Designing a minibinder for a bacterial YceI family protein

Target sequence: MNRLRLAGLAGLFALLSTPAFAAPGSMQLKGQAKWVSDAPVEKIVGTAEGTGELSIDLDDLTTLKGKITMPVESMKTGNGQRDEHLKGSDWLDAAQFPNIEFTVAEVKITQPTSGDPIKEAKVEVSGDFSLHGVTTRLTAPATLKWKGNQVKIATAFQIKLADYQVKGKSGVVGNKVGETIAIDVDIRGEIK

Starting binder: MSESAAERFLREMIEAYRRVMGADARVYDESDLEFYREIASEDELFAIGRRIYDELEAARRRQ

Predicted starting complex, target first:
Amino acid sequence: MNRLRLAGLAGLFALLSTPAFAAPGSMQLKGQAKWVSDAPVEKIVGTAEGTGELSIDLDDLTTLKGKITMPVESMKTGNGQRDEHLKGSDWLDAAQFPNIEFTVAEVKITQPTSGDPIKEAKVEVSGDFSLHGVTTRLTAPATLKWKGNQVKIATAFQIKLADYQVKGKSGVVGNKVGETIAIDVDIRGEIK
Amino acid sequence: MSESAAERFLREMIEAYRRVMGADARVYDESDLEFYREIASEDELFAIGRRIYDELEAARRRQ
């Protein structure tokens, strides 16, 4: 096996052992997001569920690629009427735009791999975030933790619904939409 | 349901870390405990908990 595109010189003298292979492997991830809308009158806390189809070589975290998908139908706020409104045409319009998606474009390592028996690293992930039919480029910090081929990815970031042409509706205490939504994502899976 | 001694020790260390470390409390959280519980042996859970304890002791000595 040959890794001719190694940016680091370390790959050139890799004592080929065995390969056991550090080639990128694919993984299907499942997990949850928590999101918080800090509206002027009321803080709304919700959850959503999602899956990912990602690939990564754990010996080179910049190879992380793929897509995370969160169905709008999975969103919950603890209030069924609010949940219905969030999915309606005045907000996220799940009938037309059923999925929130993030596609990885670039990864920079910000804290190199360390730790035992659980490995840990921190990265900055940039990619295309789609919500309500609008796609923007986002950059967010992420933490990867793994043992063998079992991986957990966690990230937190903020968005403004106005940037995605979401108008808001009645049911949020007369207000349209909180200015920012804080999002925390935790997804886990196994590299194959 | 039932929680092993290793799981309890690790939970207690994570909780202590979050109380003491403040701004970096997200270094360890509930999702980490769930992840570790699924993938690590009992001995490994103890080892992770011991590392957290050592981090807390080191922080305490710097004060």
């Amino acid at each position: 096996m040959n890794r001719l595109r190694l940016a680091g010189l370390a790959g050139l003298f890799a004592l080929l052992s065995t390969p056991a292979f550090a080639a990128p492997g694919s993984m299907q991830l499942k997990g949850q997001a928590k999101w918080v809308s800090d509206a002027p009158v009321e803080k709304i806390v919700g959850t959503a569920e999602g899956t990912g189809e990602l690939s990564i070589d754990l010996d080179d975290l910049t190879t992380l690629k793929g897509k995370i998908t969160m169905p709008v139908e999975s969103m919950k706020t603890g209030n069924g009427q609010r949940d219905e409104h969030l999915k309606g045409s005045d907000w996220l319009d799940a009938a037309q735009f059923p999925n929130i998606e993030f596609t990885v474009a670039e990864v920079k390592i910000t804290q190199p791999t360390s730790g035992d028996p659980i490995k840990e690293a921190k990265v900055e992930v940039s990619g295309d975030f789609s919500l309500h039919g609008v796609t923007t480029r986002l950059t967010a910090p992420a933490t990867l933790k793994w043992k063998g081929n079992q991986v957990k990815i966690a990230t937190a970031f903020q968005i403004k619904l106005a940037d995605y042409q979401v108008k808001g509706k009645s049911g949020v205490v007369g207000n349209k939409v909180g200015e920012t939504i804080a999002i925390d994502v935790d997804i886990r899976g196994e590299i194959k | 349901m039932s929680e092993s001694a290793a799981e309890r020790f690790l939970r207690e260390m994570i909780e202590a870390y979050r109380r003491v470390m403040g701004a970096d409390a997200r270094v360890y959280d509930e999702s980490d405990l769930e992840f570790y519980r699924e993938i690590a042996s009992e001995d490994e859970l103890f080892a992770i908990g011991r590392r957290i304890y050592d981090e807390l002791e080191a922080a305490r000595r710097r004060q």

All structures here are computer models, and every effect on binding is predicted from them, not measured.

Q: The first round mutates the binder from F to L at position 35, in helix 2. What happens?

A: Computed binding goes down, so the starting binder remains the working design. F35 lies against target K145, W146, Q150, V151 and K152, whereas the leucine variant cannot be placed reliably. This strand surface may need a broad, flat ring.

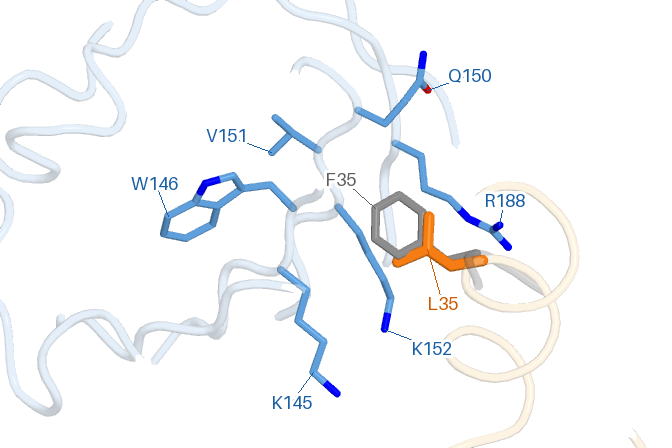
F to L at position 35, with the old side chain gray, the new one orange, and target residues including W146, Q150 and K152 blue. In every panel, a dashed line is a polar contact in that particular model; the discussion ignores those that don't recur across predictions.

Q: What about I to L at binder position 39, also in helix 2?

A: Predicted affinity decreases sharply, and the mutation is dropped. I39 touches target I118, K147 and Q150 and makes a backbone hydrogen bond to K147. Leucine yields no dependable binding mode, hinting that shape matters beyond hydrophobicity.

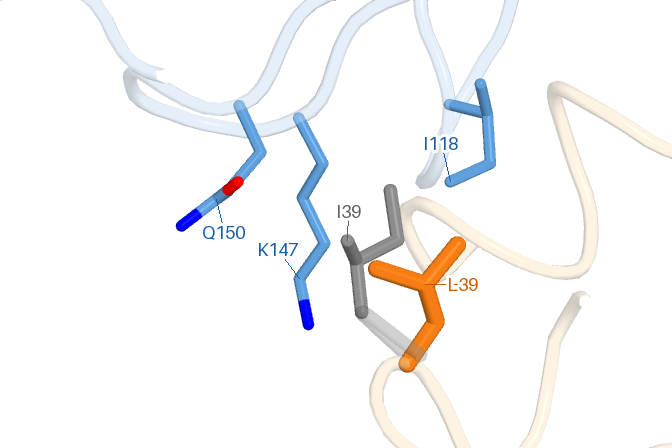
I to L at position 39, overlaid on the earlier pose, beside target I118, K147 and Q150.

Q: How does Y to F at position 36, in the same helix, fare?

A: The modelled interaction gets stronger, and F36 enters the working design. The ring still rests on target I118 and K145, losing only its hydrogen bond to K145. That bond may not repay the cost of taking the hydroxyl out of water.

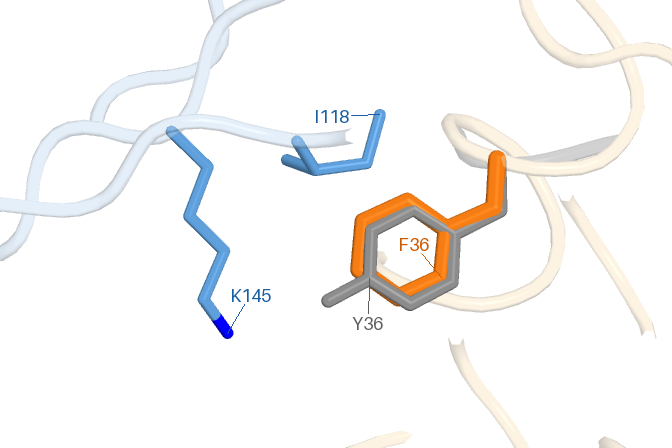
Y to F at position 36, near target I118 and K145.

Q: What does F to H at position 35 do?

A: It is predicted to weaken binding greatly, so F35 stays. The phenylalanine's packing around target Q150 to K152 gives way to an uncertain pose. Histidine is aromatic, but probably too small and polar here.

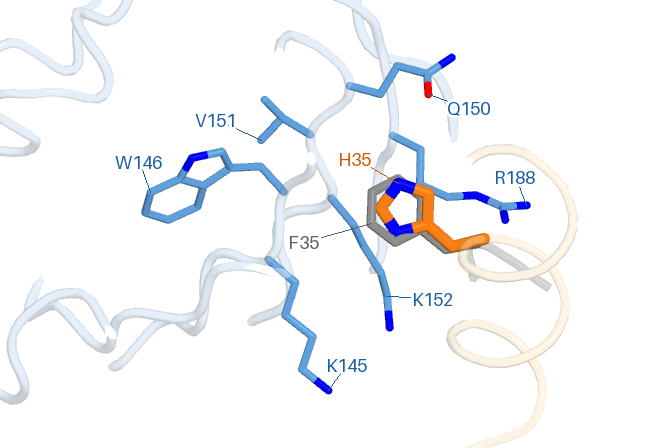
F to H at position 35, with target W146, Q150, V151 and K152.

Q: Next comes R to Q at position 51, in helix 3. What is the effect?

A: Predicted affinity increases, and Q51 is kept. Both side chains hydrogen-bond to the backbone of target D116, so a charge seems unnecessary. Changes elsewhere may contribute: binder R26 and E34 form salt bridges with target E120 and R188, and binder Y28 settles on target K145, though binder V27 loses its backbone bond there.

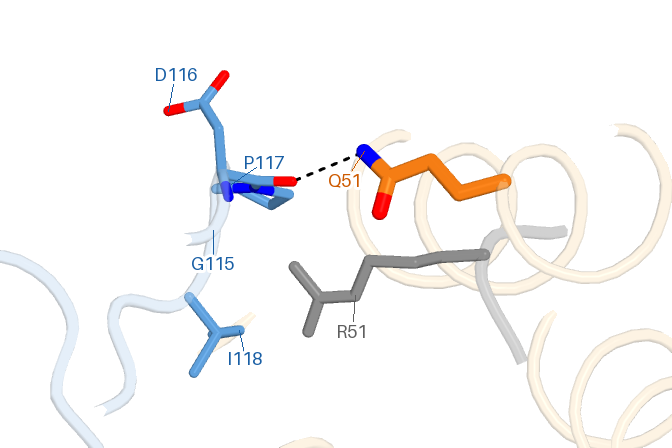
R to Q at position 51, by the target loop from G115 to I118.

Q: How does the design respond to E to P at position 34, in helix 2?

A: Computed binding goes down steeply, and E34 is retained. Its salt bridge to target R188 disappears, and proline finds no lasting partner. Proline also lacks a backbone amide hydrogen and may distort this helix.

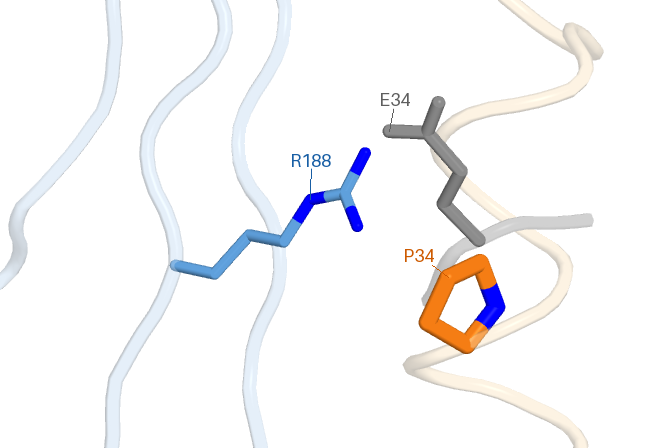
E to P at position 34, opposite target R188.

Q: What follows from Y to W at position 28, in a binder loop?

A: This is predicted to be deleterious and is discarded. Tryptophan keeps the tyrosine's contact with target K145 and adds I118, but binder F35 loses touch with target K145 and W146. The larger ring may unsettle nearby packing.

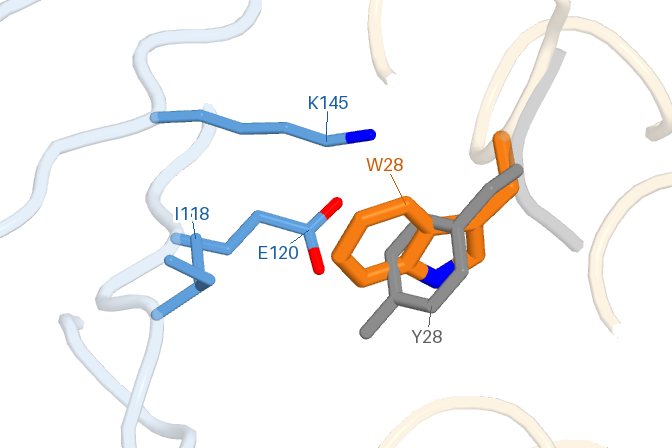
Y to W at position 28, with target I118, E120 and K145.

Q: What if the mutation is E to M at position 34?

A: The modelled interaction gets weaker, leaving the working design unchanged. Methionine only grazes target R188. Since methionine suits helices, this result suggests that the glutamate's charge itself helps in this pose.

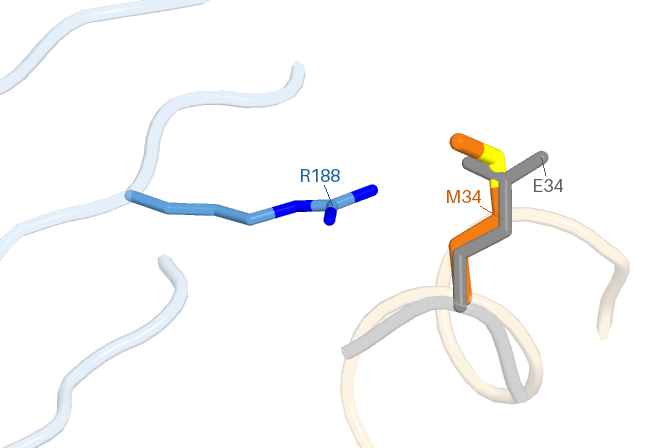
E to M at position 34, near target R188.

Q: Where does I to F at position 48, in helix 3, lead?

A: Computed binding goes up, and F48 is carried forward. I48 touches target P117, while the ring reaches I118 and K145, plausibly covering more nonpolar surface. The pose also shifts: binder R26 trades target E120 for D184 and A156, binder V27 meets target K122, and binder F35 leaves target K145 and W146.

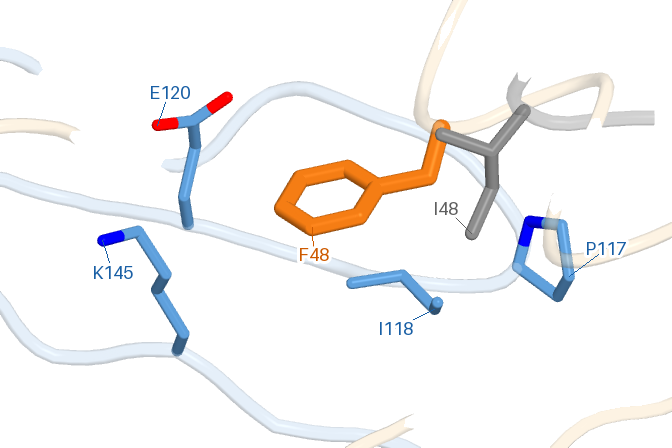
I to F at position 48, with target P117, I118 and K145.

Q: What is the result of I to S at position 39?

A: Predicted affinity decreases, so I39 remains. Serine preserves the backbone hydrogen bond to target K147 but loses the packing against Q150. Taken with the leucine round, this suggests that both the size and branching of isoleucine matter.

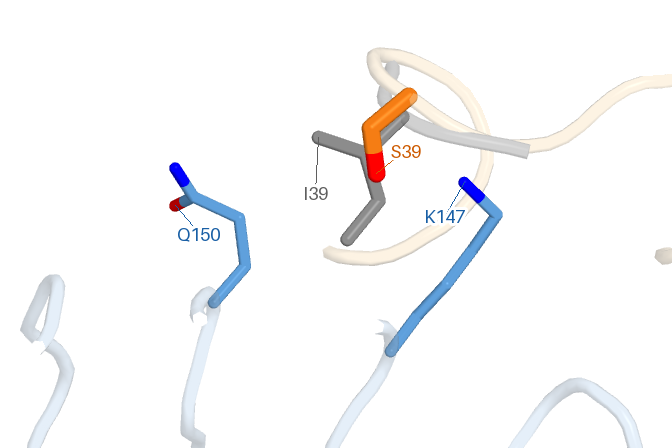
I to S at position 39, beside target K147 and Q150.

Q: In the current pose, what does F to Y at position 36 do?

A: The modelled interaction gets much weaker, and F36 stays. The hydrogen bond to target K145 returns, but the ring loses W146, and binder R26 and V27 give up their new contacts. Again, the hydroxyl appears to cost more than it offers.

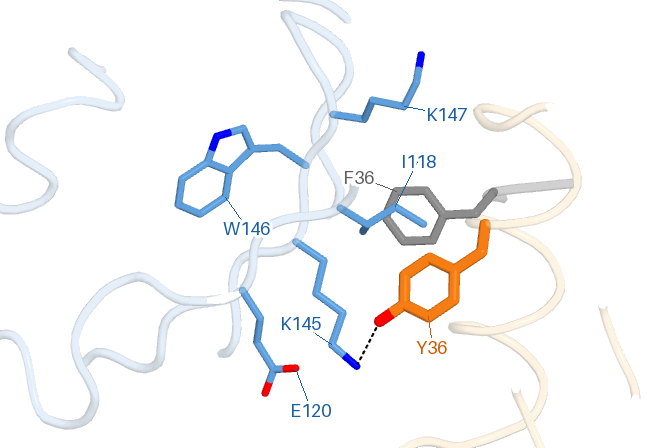
F to Y at position 36, with target I118, K145 and W146.

Q: How about E to H at position 55, in helix 3?

A: The mutation is predicted to be beneficial and joins the working design. E55 sits near target E120, another negative charge, whereas histidine packs against it, probably relieving repulsion. Binder Q51 also gains a hydrogen bond to the backbone of target I118.

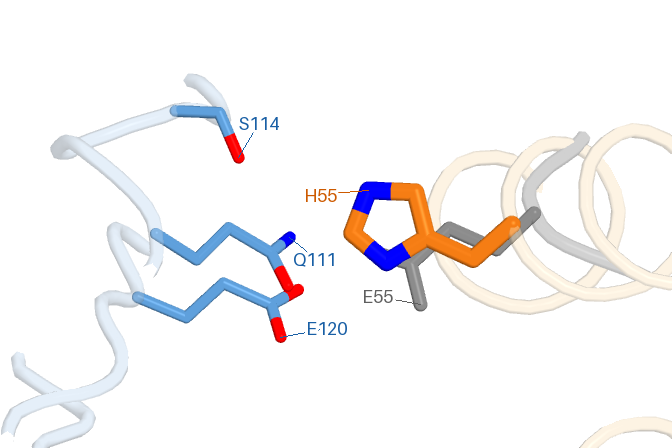
E to H at position 55, near target Q111, S114 and E120.

Q: What comes of V to D at binder loop position 27?

A: It is predicted to be roughly neutral and is not adopted. Aspartate replaces packing against target K122 with a salt bridge, while the backbone hydrogen bond to target K145 persists. The two ways of engaging K122 seem about equally useful.

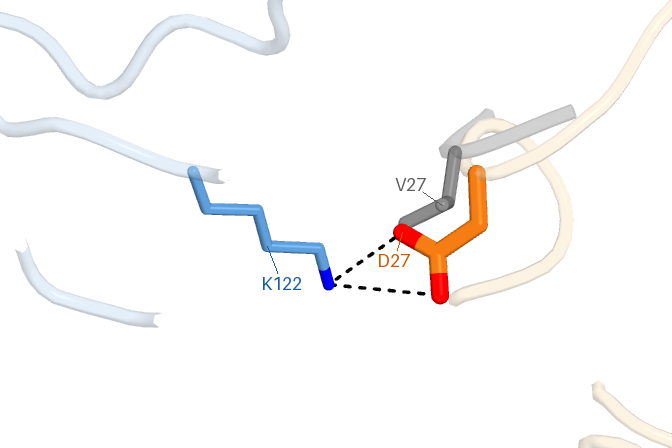
V to D at position 27, next to target K122.

Q: What happens with Q to K at position 51?

A: Computed binding goes down by a wide margin, so Q51 is retained. Lysine gives up the hydrogen bond to the target I118 backbone, but bonds to S114 and forms a salt bridge with E120. These contacts do not explain the fall, although glutamine has now outperformed both positively charged residues.

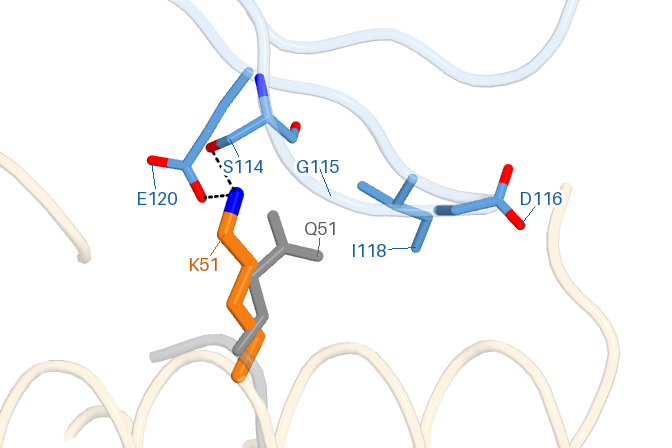
Q to K at position 51, with target S114, I118 and E120.

Q: How does F to M at position 35 turn out?

A: It is predicted to weaken binding and is set aside. Methionine touches the same target residues as phenylalanine: Q150, V151, K152 and R188. A flexible chain may cover them less snugly than a rigid ring.

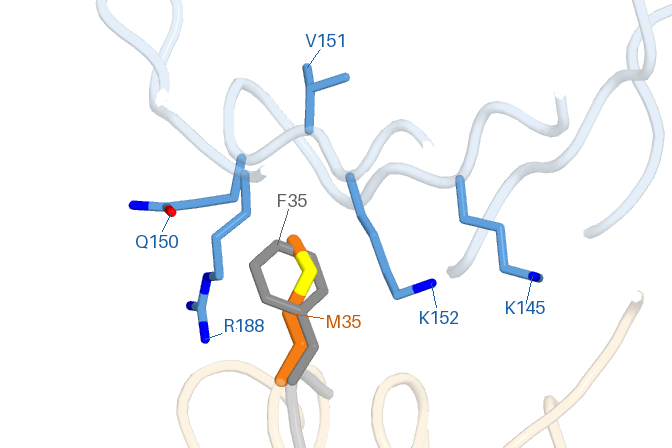
F to M at position 35, against target Q150, V151, K152 and R188.

Q: What is the effect of F to D at position 36?

A: Predicted affinity decreases drastically, and F36 stands. The ring packs against target I118, K145 and W146, but with aspartate the model finds no convincing placement. Despite the nearby lysine, this site appears to need nonpolar bulk.

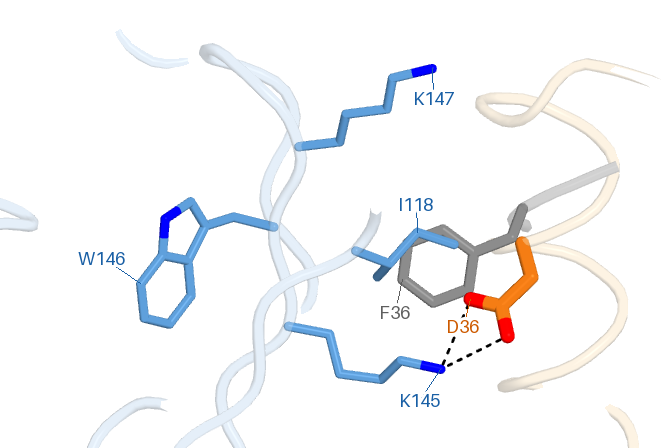
F to D at position 36, near target I118, K145 and W146.

Q: What about F to S at position 35?

A: The modelled interaction gets far weaker, and F35 is kept. Serine touches target K152 and hydrogen-bonds to R188, but loses Q150 and V151. That bond seems a poor substitute for the ring's coverage.

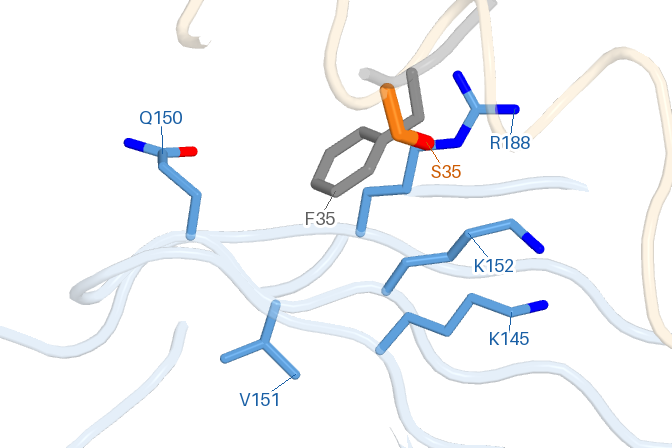
F to S at position 35, with target Q150, V151, K152 and R188.

The best design carries Y to F at position 36, R to Q at 51, I to F at 48 and E to H at 55. Its interface is modelled with confidence, and its predicted affinity is far above that of the starting binder.

Final binder: MSESAAERFLREMIEAYRRVMGADARVYDESDLEFFREIASEDELFAFGRQIYDHLEAARRRQ

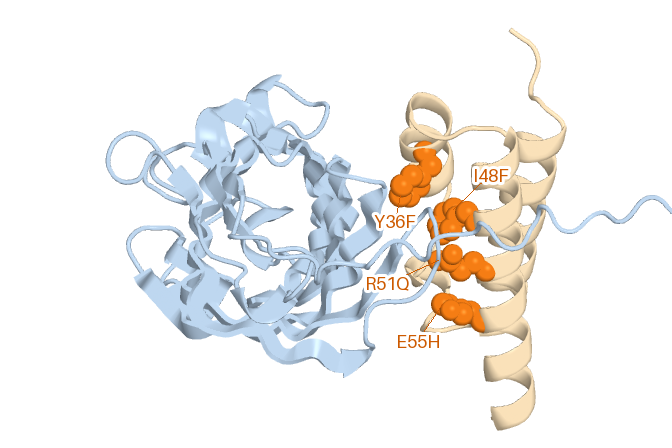
The final complex, with the target pale blue, the binder pale orange and the mutated side chains as orange spheres.

For this target, the predictions favor phenylalanines at binder position 35, over target Q150 to K152, and at 36 and 48, against target I118 and K145. Position 39 prefers isoleucine beside target Q150. Near target E120, the preferences are for Y28, neutral Q51 and H55 in place of a repelling glutamate.

Around this core, binder D32, E44 and R26 form salt bridges with target K145 and K152, K147, and D184 respectively, and binder S31 hydrogen-bonds to target K152 and D186, though none was tested by mutation. Position 27 accepts valine or aspartate. Glutamate beats proline and methionine at 34, although its bridge to target R188 is absent from the final model.

The predictions argue against smaller or more flexible residues at 35, a hydroxyl or charge at 36, leucine or serine at 39, tryptophan at 28 and a positive charge at 51. Above all, they disfavor trading well-fitted nonpolar packing in the core for an extra polar bond.